Mutating a minibinder against the sulfurtransferase SufU

The target is the zinc-dependent sulfurtransferase SufU, from the Terrabacteria group.

Target sequence: MPTLTNQMMREIIVDHYTYPRNKREPNGSNYEKIHMHSDNCIDDIDVYVLKEDGIIKDACFTGIGCTISTASTDILCELVKGKKIKEADEILANYDAMIHEAPFDENVLDEAVVFMNTSKQAARIRCAMLGCTAIGELIKK

Starting binder: LSPEARRRLFRAFFERFAGIKEEFGVREEARRLLGQEDKDGLLAYVKAKDPALEFFLRRRFDSMEARARAAQ

Structure prediction before any mutation:
């Protein structure tokens, strides 16, 4: 994984905030849903996951969030789509480790590495973990 | 994409990343690949010199392409 500049990371974050790929209503029935909010932000989102035969067929979200919560939820939804539950668990565990400044494998995170410096702003950790926590709970159900 | 929409996409991509001109945009090979609308060739050229820039530009191009297709 190449080393990204802060400017490159910020531009990817803003792109996923401005043009989210996975901010949409679930397409059909049988999605698991969880409501998430953050006491310190305006975040108020619903996250949806569709699992079939141990594979995440779709992941999406709706609602209102800050730049960090919206972009991170969007990126994580994109990363876990098409993955087996075990693969998705690995992605989420490495993201959690990155946000909390623990060792992580940047190769499994792809675009999610753009949040690596979010941990240096303690107020941002809650926003950065919202989608990760939501998807993690949904894939366990 | 129509040929005209594809030409606009490549022009917009080049102009948006004009800050790259000091390193890549003024080079004949980069300009040639852009003029030929050769996405894979341009990104391979960039990757050989700056893998982080290629990671970034590929995603920016894909985002711009998605918006162009939605506008069709």
């Amino acid at each position: 994984m190449p080393t990204l500049t802060n400017q490159m990371m910020r531009e990817i974050i803003v792109d996923h905030y401005t043009y989210p790929r996975n901010k949409r209503e679930p397409n059909g029935s049988n999605y698991e849903k969880i409501h998430m909010h953050s006491d310190n932000c305006i975040d108020d989102i619903d996250v949806y996951v569709l699992k079939e035969d141990g594979i995440i067929k779709d992941a999406c979200f709706t609602g209102i969030g800050c730049t960090i919560s919206t972009a991170s939820t969007d990126i994580l939804c994109e990363l876990v789509k098409g993955k087996k539950i075990k693969e998705a668990d690995e992605i989420l565990a490495n993201y959690d480790a990155m946000i909390h400044e623990a060792p992580f494998d940047e190769n499994v995170l792809d675009e999610a590495v753009v949040f690596m410096n979010t941990s240096k702003q303690a107020a941002r950790i809650r926003c950065a973990m919202l989608g990760c926590t939501a998807i993690g709970e949904l894939i366990k159900k | 994409l129509s040929p005209e929409a594809r030409r606009r996409l490549f022009r917009a991509f080049f102009e948006r990343f004009a800050g790259i001109k000091e390193e890549f945009g003024v080079r004949e090979e980069a300009r040639r690949l852009l003029g030929q609308e050769d996405k894979d060739g341009l990104l391979a050229y960039v990757k050989a010199k700056d893998p982080a820039l290629e990671f970034f530009l590929r995603r920016r191009f894909d985002s711009m392409e998605a918006r162009a297709r939605a506008a069709q």

All structures and mutation effects here come from computational prediction, and none is measured.

Round 1. The starting binder, our first template, receives p.Leu53Ile, p.Arg59His and p.Arg67Ser in helix 4. Leu53 rests against target Met8, while Arg59 and Arg67 form salt bridges with target Asp110 and Asp15 and touch Glu111 and Tyr19, respectively. According to the prediction, the trio makes the binder far worse at holding the target. No reliable bound arrangement emerges. Losing positive charges opposite acidic residues is a plausible cause, but the mutations cannot be judged separately.

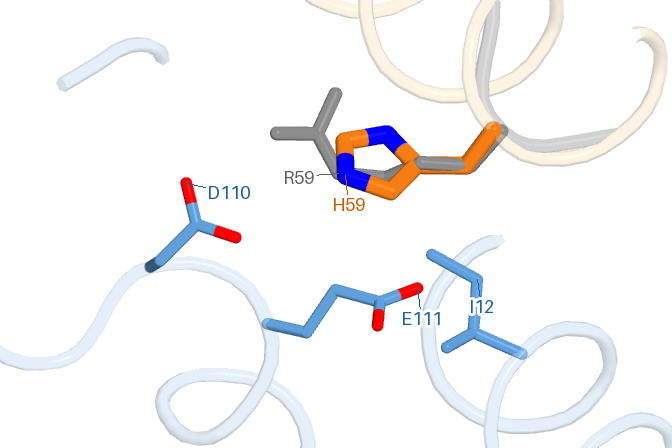
p.Arg59His, overlaid on the earlier pose near target Ile12, Asp110 and Glu111, with the old side chain gray, the new one orange and target residues blue. The close-ups each come from a single predicted structure, whose polar contacts are dashed; only those that persist from model to model count as bonds in the text.

Round 2. The mutation p.Ala52Asp replaces a small helix 4 residue that only grazes target Pro2, Thr3, Leu4 and Met8. Compared with the template, it is predicted to reduce affinity sharply. The model cannot place this variant with confidence. A carboxylate probably pays heavily for shedding water in such a nonpolar corner.

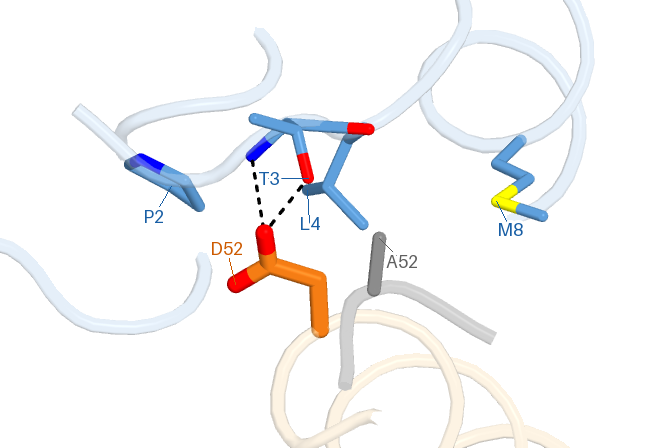
p.Ala52Asp beside target Pro2, Thr3, Leu4 and Met8.

Round 3. Also in helix 4, p.Met64Leu changes a residue with no consistent target contact. With leucine included, the binder is expected to underperform the template. Leu64 stays off the target too, and binder Arg67 gains a hydrogen bond to target Tyr19, so the contacts leave the decline unexplained.

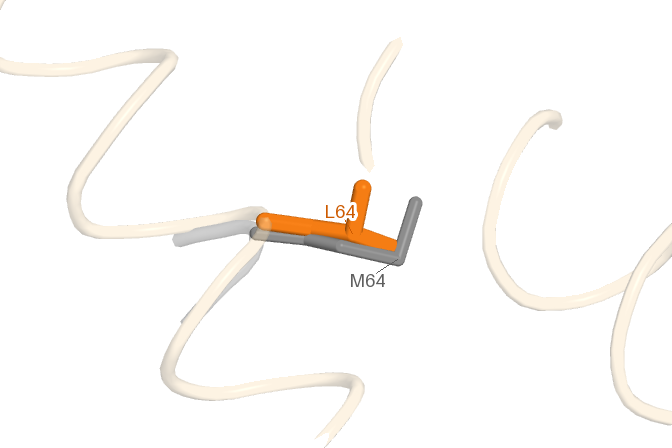
p.Met64Leu, with no target residue near enough to draw.

Round 4. The mutation p.Leu53Glu puts a charge where the binder's leucine leans on target Met8. In the model, this variant seems to bind less strongly than the template. Its placement is uncertain, but glutamate is likely a poor partner for methionine's greasy side chain.

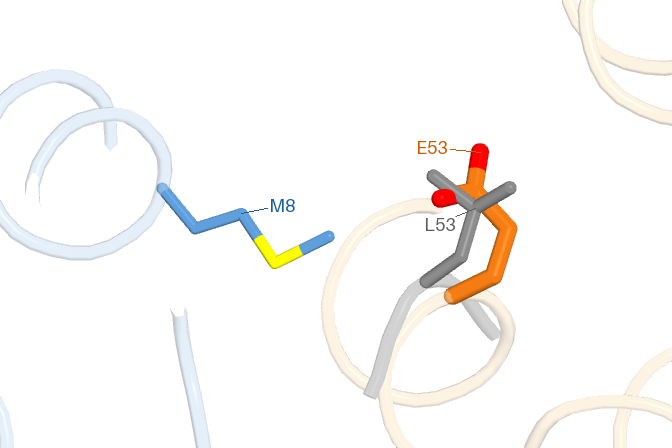
p.Leu53Glu opposite target Met8.

Round 5. This round combines p.Leu53Met, p.Arg59Asp and p.Arg60Ala. Binder Leu53 touches target Met8, Arg59 meets Asp110 and Glu111, and Arg60 lies against Asp15 in a salt bridge. The prediction has the binder holding the target far worse, with no dependable docking. Asp59 could be repelled by the acidic pair it would face, though any of the mutations may contribute.

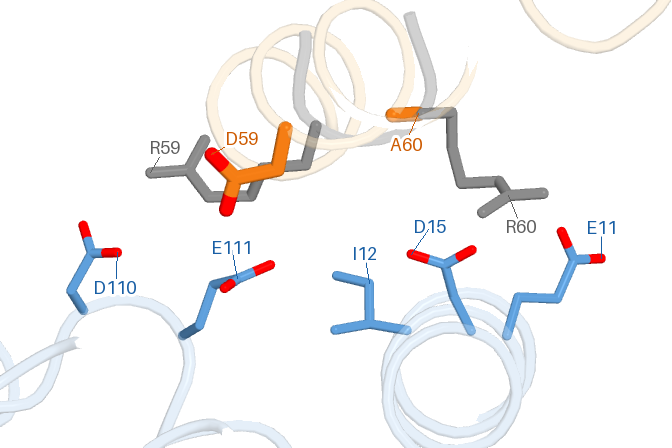
p.Arg59Asp and p.Arg60Ala, overlaid on the earlier pose near target Glu11, Ile12, Asp15, Asp110 and Glu111.

Round 6. Over in helix 1, p.Lys21Phe replaces a lysine that makes no lasting target contact. It is predicted to enhance affinity, and this variant becomes the template. Phe21 also stays off the target, but binder Ile20, Phe24 and Phe55 now reach target Gln7, Met8 and Asp110, respectively. The benefit looks indirect, perhaps because the ring helps seat helix 1 within the binder.

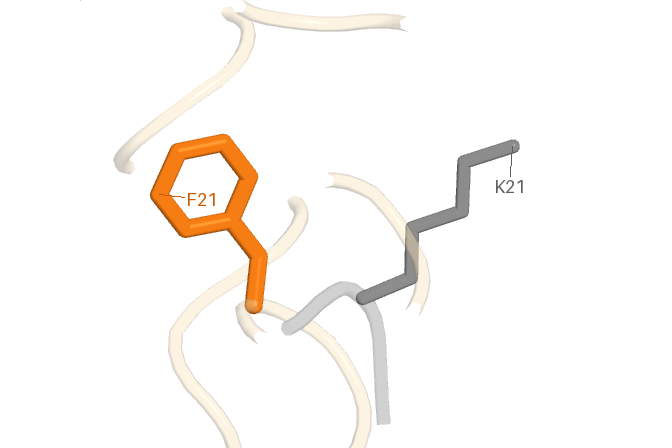
p.Lys21Phe, with the old binder overlaid on the new pose and no target residue in drawing range.

Round 7. The mutation p.Gly35Ala adds a methyl group in helix 2, at a position that does not engage the target. With it, the binder is expected to track the template closely. Ala35 makes no regular contact either, which fits the neutral result, and the template keeps glycine.

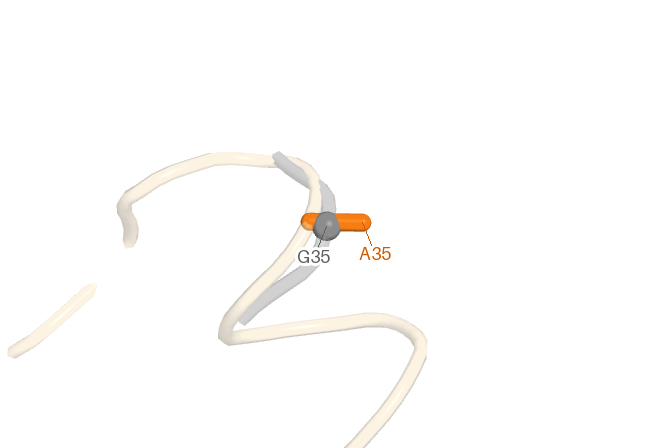
p.Gly35Ala, with no target residue close enough to show.

Round 8. With p.Arg59Asn, the binder gives up the arginine that pairs with target Asp110 and lies along Glu111. The modelled variant appears to bind less strongly than the template. Asn59 touches target Ile12 and hydrogen bonds to Glu111, and binder Arg60 settles against target Asp15. These gains apparently cannot replace the salt bridge, which a short, neutral amide cannot make.

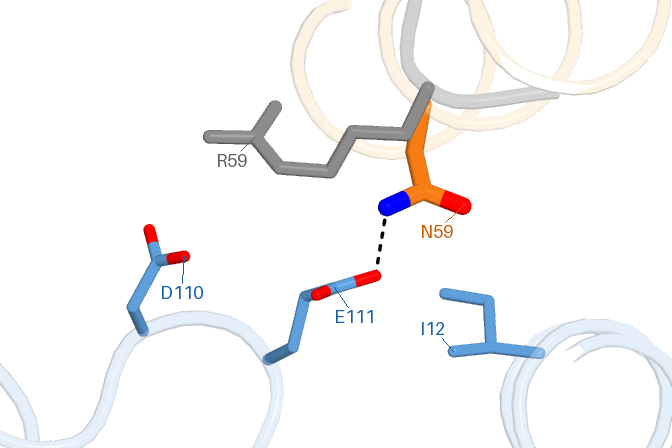
p.Arg59Asn among target Ile12, Asp110 and Glu111.

Round 9. The mutation p.Phe24Met removes the helix 1 ring that rests on target Met8. According to the prediction, it makes the binder worse at holding the target. Met24 has no persistent contact, binder Ile20 leaves target Gln7, and binder Arg60 shifts from target Ile12 and Arg21 toward Glu11 and Asp15. A flexible chain presumably fills this space less well than a rigid ring.

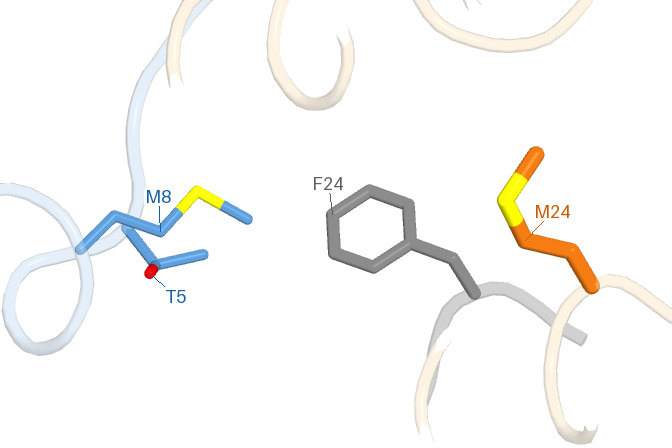
p.Phe24Met near target Thr5 and Met8.

Round 10. Next comes p.Arg60Pro. In the current template, this arginine touches target Ile12, forms salt bridges with Asp15 and Glu111, and sits near the like-charged Arg21. The mutation is predicted to reduce affinity greatly, and no trustworthy complex results. Proline lacks the backbone NH that a helix needs, so it probably distorts helix 4.

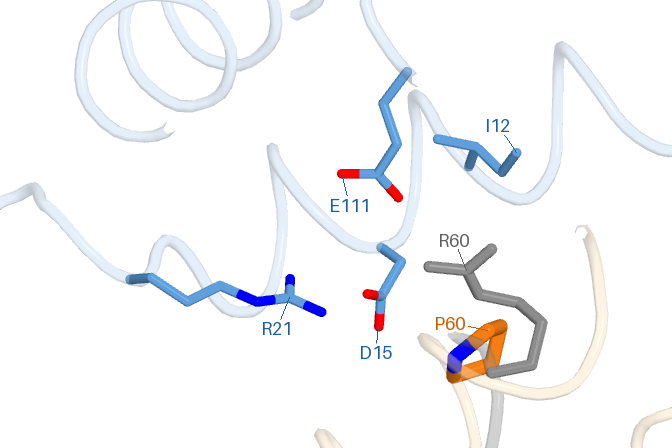
p.Arg60Pro near target Ile12, Asp15, Arg21 and Glu111.

Round 11. The mutation p.Phe24Leu puts a branched aliphatic residue in place of the ring touching target Met8. With it included, the binder is expected to fall short of the template. Leu24 does not maintain that contact, binder Ile20 loses target Gln7, and binder Arg60 again moves toward target Glu11. As with methionine, hydrophobicity alone seems insufficient without the ring's size and shape.

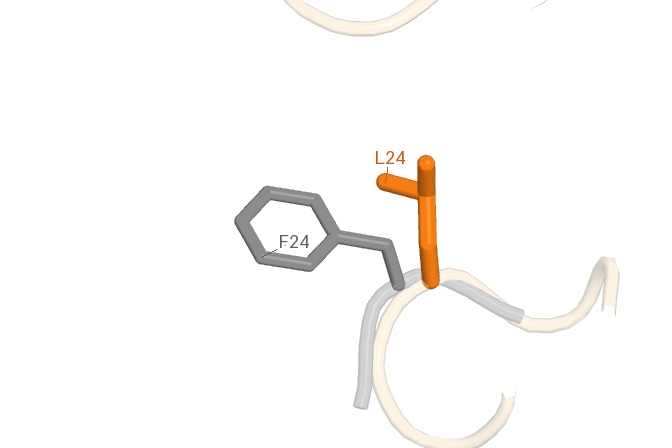
p.Phe24Leu, with the old binder overlaid on the new pose and no target residue near enough to draw.

Round 12. In helix 1, p.Gly19Ser replaces a glycine with no stable target contact. The variant seems, by prediction, to bind more strongly than the template, and takes its place. Ser19 hydrogen bonds to target Gln7. That bond may explain the gain, as may exchanging a floppy glycine for a residue better suited to a helix.

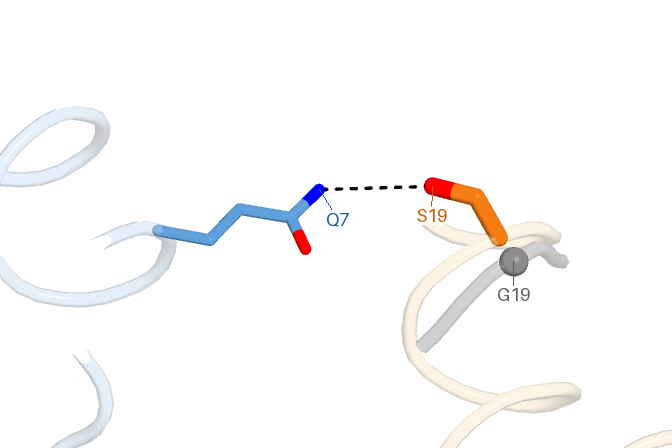
p.Gly19Ser beside target Gln7.

Round 13. The mutation p.Phe17His alters a helix 1 ring lying against target Glu11. The prediction says it weakens the binder's hold. His17 only brushes Glu11, and the bond from binder Ser19 to target Gln7 disappears, although binder Pro51 and Ala52 gain contact with target Pro2 and Leu4. The smaller, more polar ring may support the surrounding packing less well.

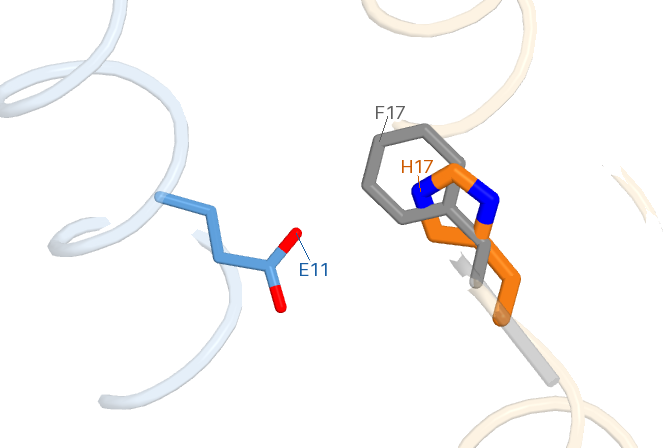
p.Phe17His next to target Glu11.

Round 14. The mutation p.Phe56Tyr adds a hydroxyl to the helix 4 ring nestled among target Met8, Glu11 and Ile12. It is predicted to reduce affinity substantially. Tyr56 keeps those neighbors and hydrogen bonds to Glu11, but binder Phe17 loses target Glu11, while Ser19 and Ile20 lose target Gln7. Accommodating the hydroxyl seems to displace helix 1, costing more than the new bond returns.

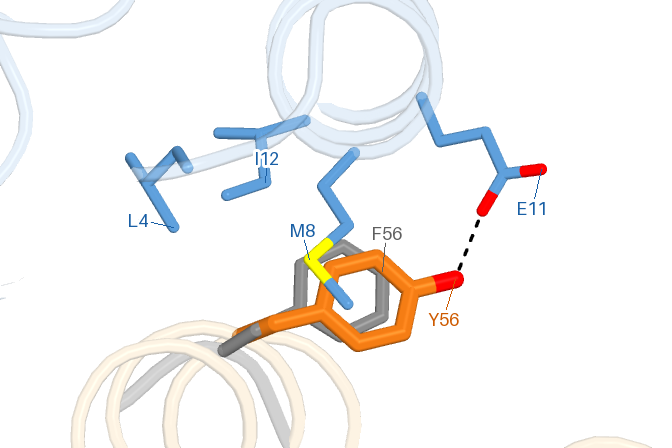
p.Phe56Tyr among target Leu4, Met8, Glu11 and Ile12.

Round 15. At the same position, p.Phe56Asp exchanges the ring contacting target Met8, Glu11 and Ile12 for a small acid. With it, the binder is expected to lag far behind the template. The model finds no convincing placement. Aspartate would leave a hydrophobic surface uncovered and bring negative charge toward Glu11, so both substitutions suggest this site favors a fully nonpolar side chain.

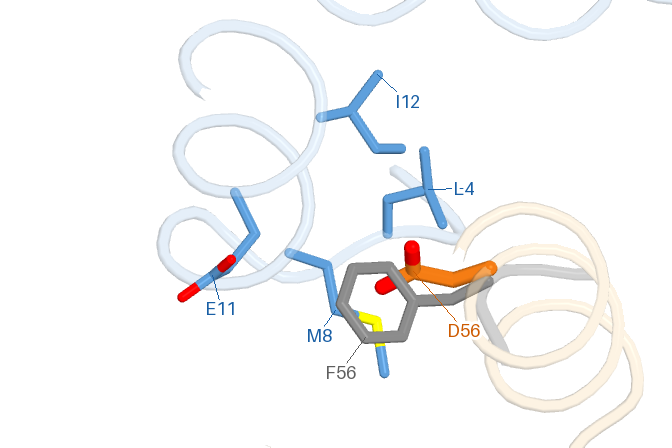
p.Phe56Asp, overlaid on the earlier pose near target Leu4, Met8, Glu11 and Ile12.

Round 16. Here p.Phe17Tyr, p.Leu57Phe and p.Arg60Leu arrive together. Binder Phe17 touches target Glu11, Leu57 has no regular partner, and Arg60 contacts Ile12, Asp15 and Glu111 close to target Arg21. The modelled variant appears to bind more strongly than the template, and all three mutations carry forward. Tyr17 just skims Glu11, Phe57 stays off the target, and Leu60 rests against Asp15. Binder Ala52 and Phe55 gain target Leu4 and Ile12, while hydrogen bonds from binder Ser19 to target Gln7 and binder Ser63 to target Arg21 vanish. Relieving repulsion from Arg21 could help, but no mutation can be credited alone.

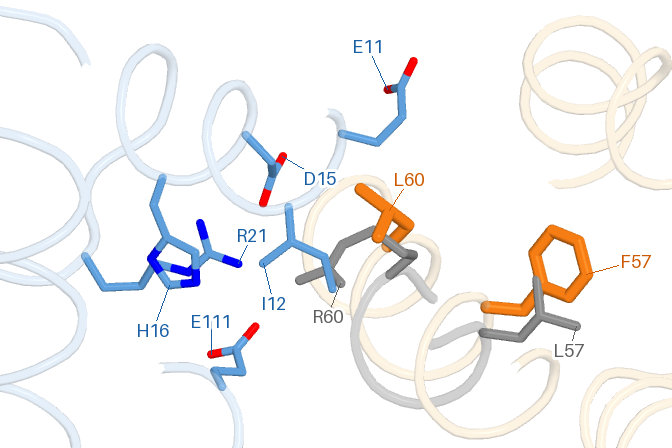
p.Arg60Leu and p.Leu57Phe, with target residues including Ile12, Asp15, Arg21 and Glu111.

Round 17. The mutation p.Ser63Phe replaces a helix 4 serine that hydrogen bonds to target Asp15. According to the prediction, it makes the binder much worse at holding the target. Phe63 lies against target Tyr19 and Arg21 instead. The likely trouble is the lost bond, together with too much bulk at a polar site.

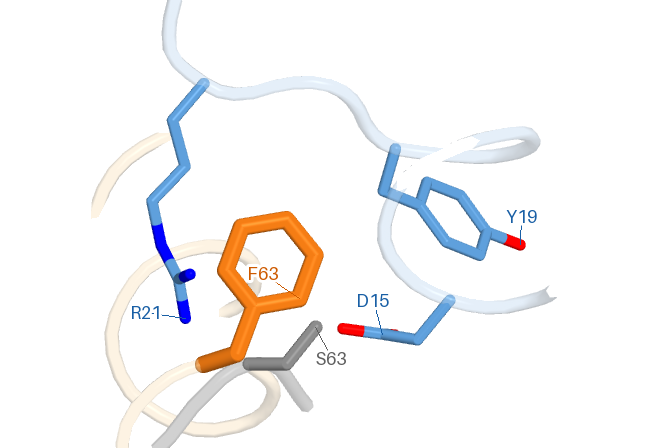
p.Ser63Phe near target Asp15, Tyr19 and Arg21.

Round 18. This round introduces p.Glu23Lys, p.Arg59Lys and p.Leu60Lys. Binder Glu23, in helix 1, grazes target Gln7, Arg59 meets Asp110 and Glu111, and Leu60 touches Asp15. Compared with the template, the set is predicted to reduce affinity steeply. Lys23 has no lasting contact, Lys59 keeps arginine's partners, and Lys60 forms salt bridges with target Glu11 and Asp15. These contacts do not account for the drop, and the responsible mutation is unknown.

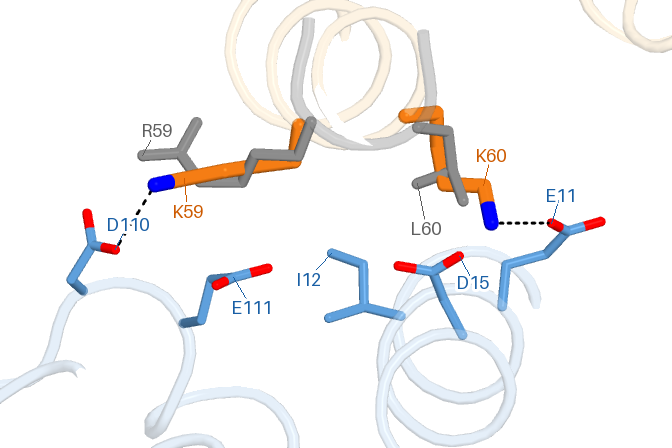
p.Leu60Lys and p.Arg59Lys near target Glu11, Ile12, Asp15, Asp110 and Glu111.

Round 19. The mutation p.Ala52Asn enlarges the alanine that now sits against target Leu4 and Met8. With it included, the binder is expected to underperform the template. Asn52 hydrogen bonds to the target's Pro2 backbone and touches Thr3 and Leu4. Binder Tyr17 and Leu60 gain contacts, but Leu53 loses target Met8, and Phe55 loses target Met1 and Pro2. Like aspartate, asparagine may be too large and polar for this corner.

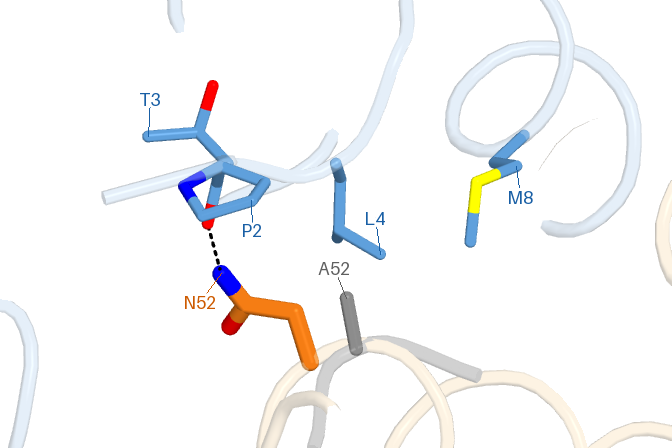
p.Ala52Asn beside target Pro2, Thr3, Leu4 and Met8.

The best design overall is the round 16 template, carrying p.Phe17Tyr, p.Gly19Ser, p.Lys21Phe, p.Leu57Phe and p.Arg60Leu. It has a confidently modelled interface and is predicted to bind far better than the starting binder.

Final binder: LSPEARRRLFRAFFERYASIFEEFGVREEARRLLGQEDKDGLLAYVKAKDPALEFFFRRLFDSMEARARAAQ

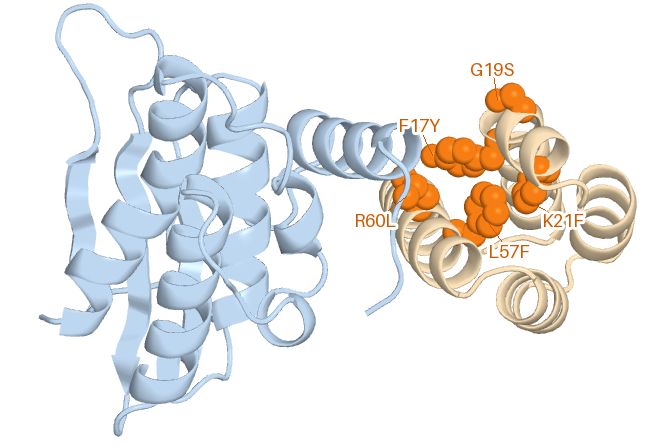
The whole final complex, with the target pale blue, the binder pale orange and side chains that differ from the start as orange spheres.

So what does SufU want from a binder? The predictions favor nonpolar coverage of its N-terminal residues and the Met8 and Ile12 patch, mostly from helix 4. That means a small Ala52, a hydrophobic Leu53, Phe55 spanning target Met1, Pro2, Leu4, Ile12, Asp110 and Glu111, and an unsubstituted phenyl ring at 56. Helix 1 adds Ile20 against target Gln7 and Phe24 against target Met8, where leucine and methionine fall short. Phe21 and Ser19 each help, though Phe21 makes no direct contact and Ser19's hydrogen bond does not persist.

Around that patch, the models pair binder Arg59 with target Asp110, Arg16 with target Glu11, and both Arg67 and a small, polar Ser63 with target Asp15. Binder position 60 accepts leucine, at least alongside Tyr17 and Phe57. The predictions disfavor acidic or polar replacements at binder positions 52, 53 and 56, histidine at 17, loss of the charge at 59, proline at 60, bulk at 63 and leucine at 64. They also caution against adding a hydrogen bond or salt bridge without checking what it displaces.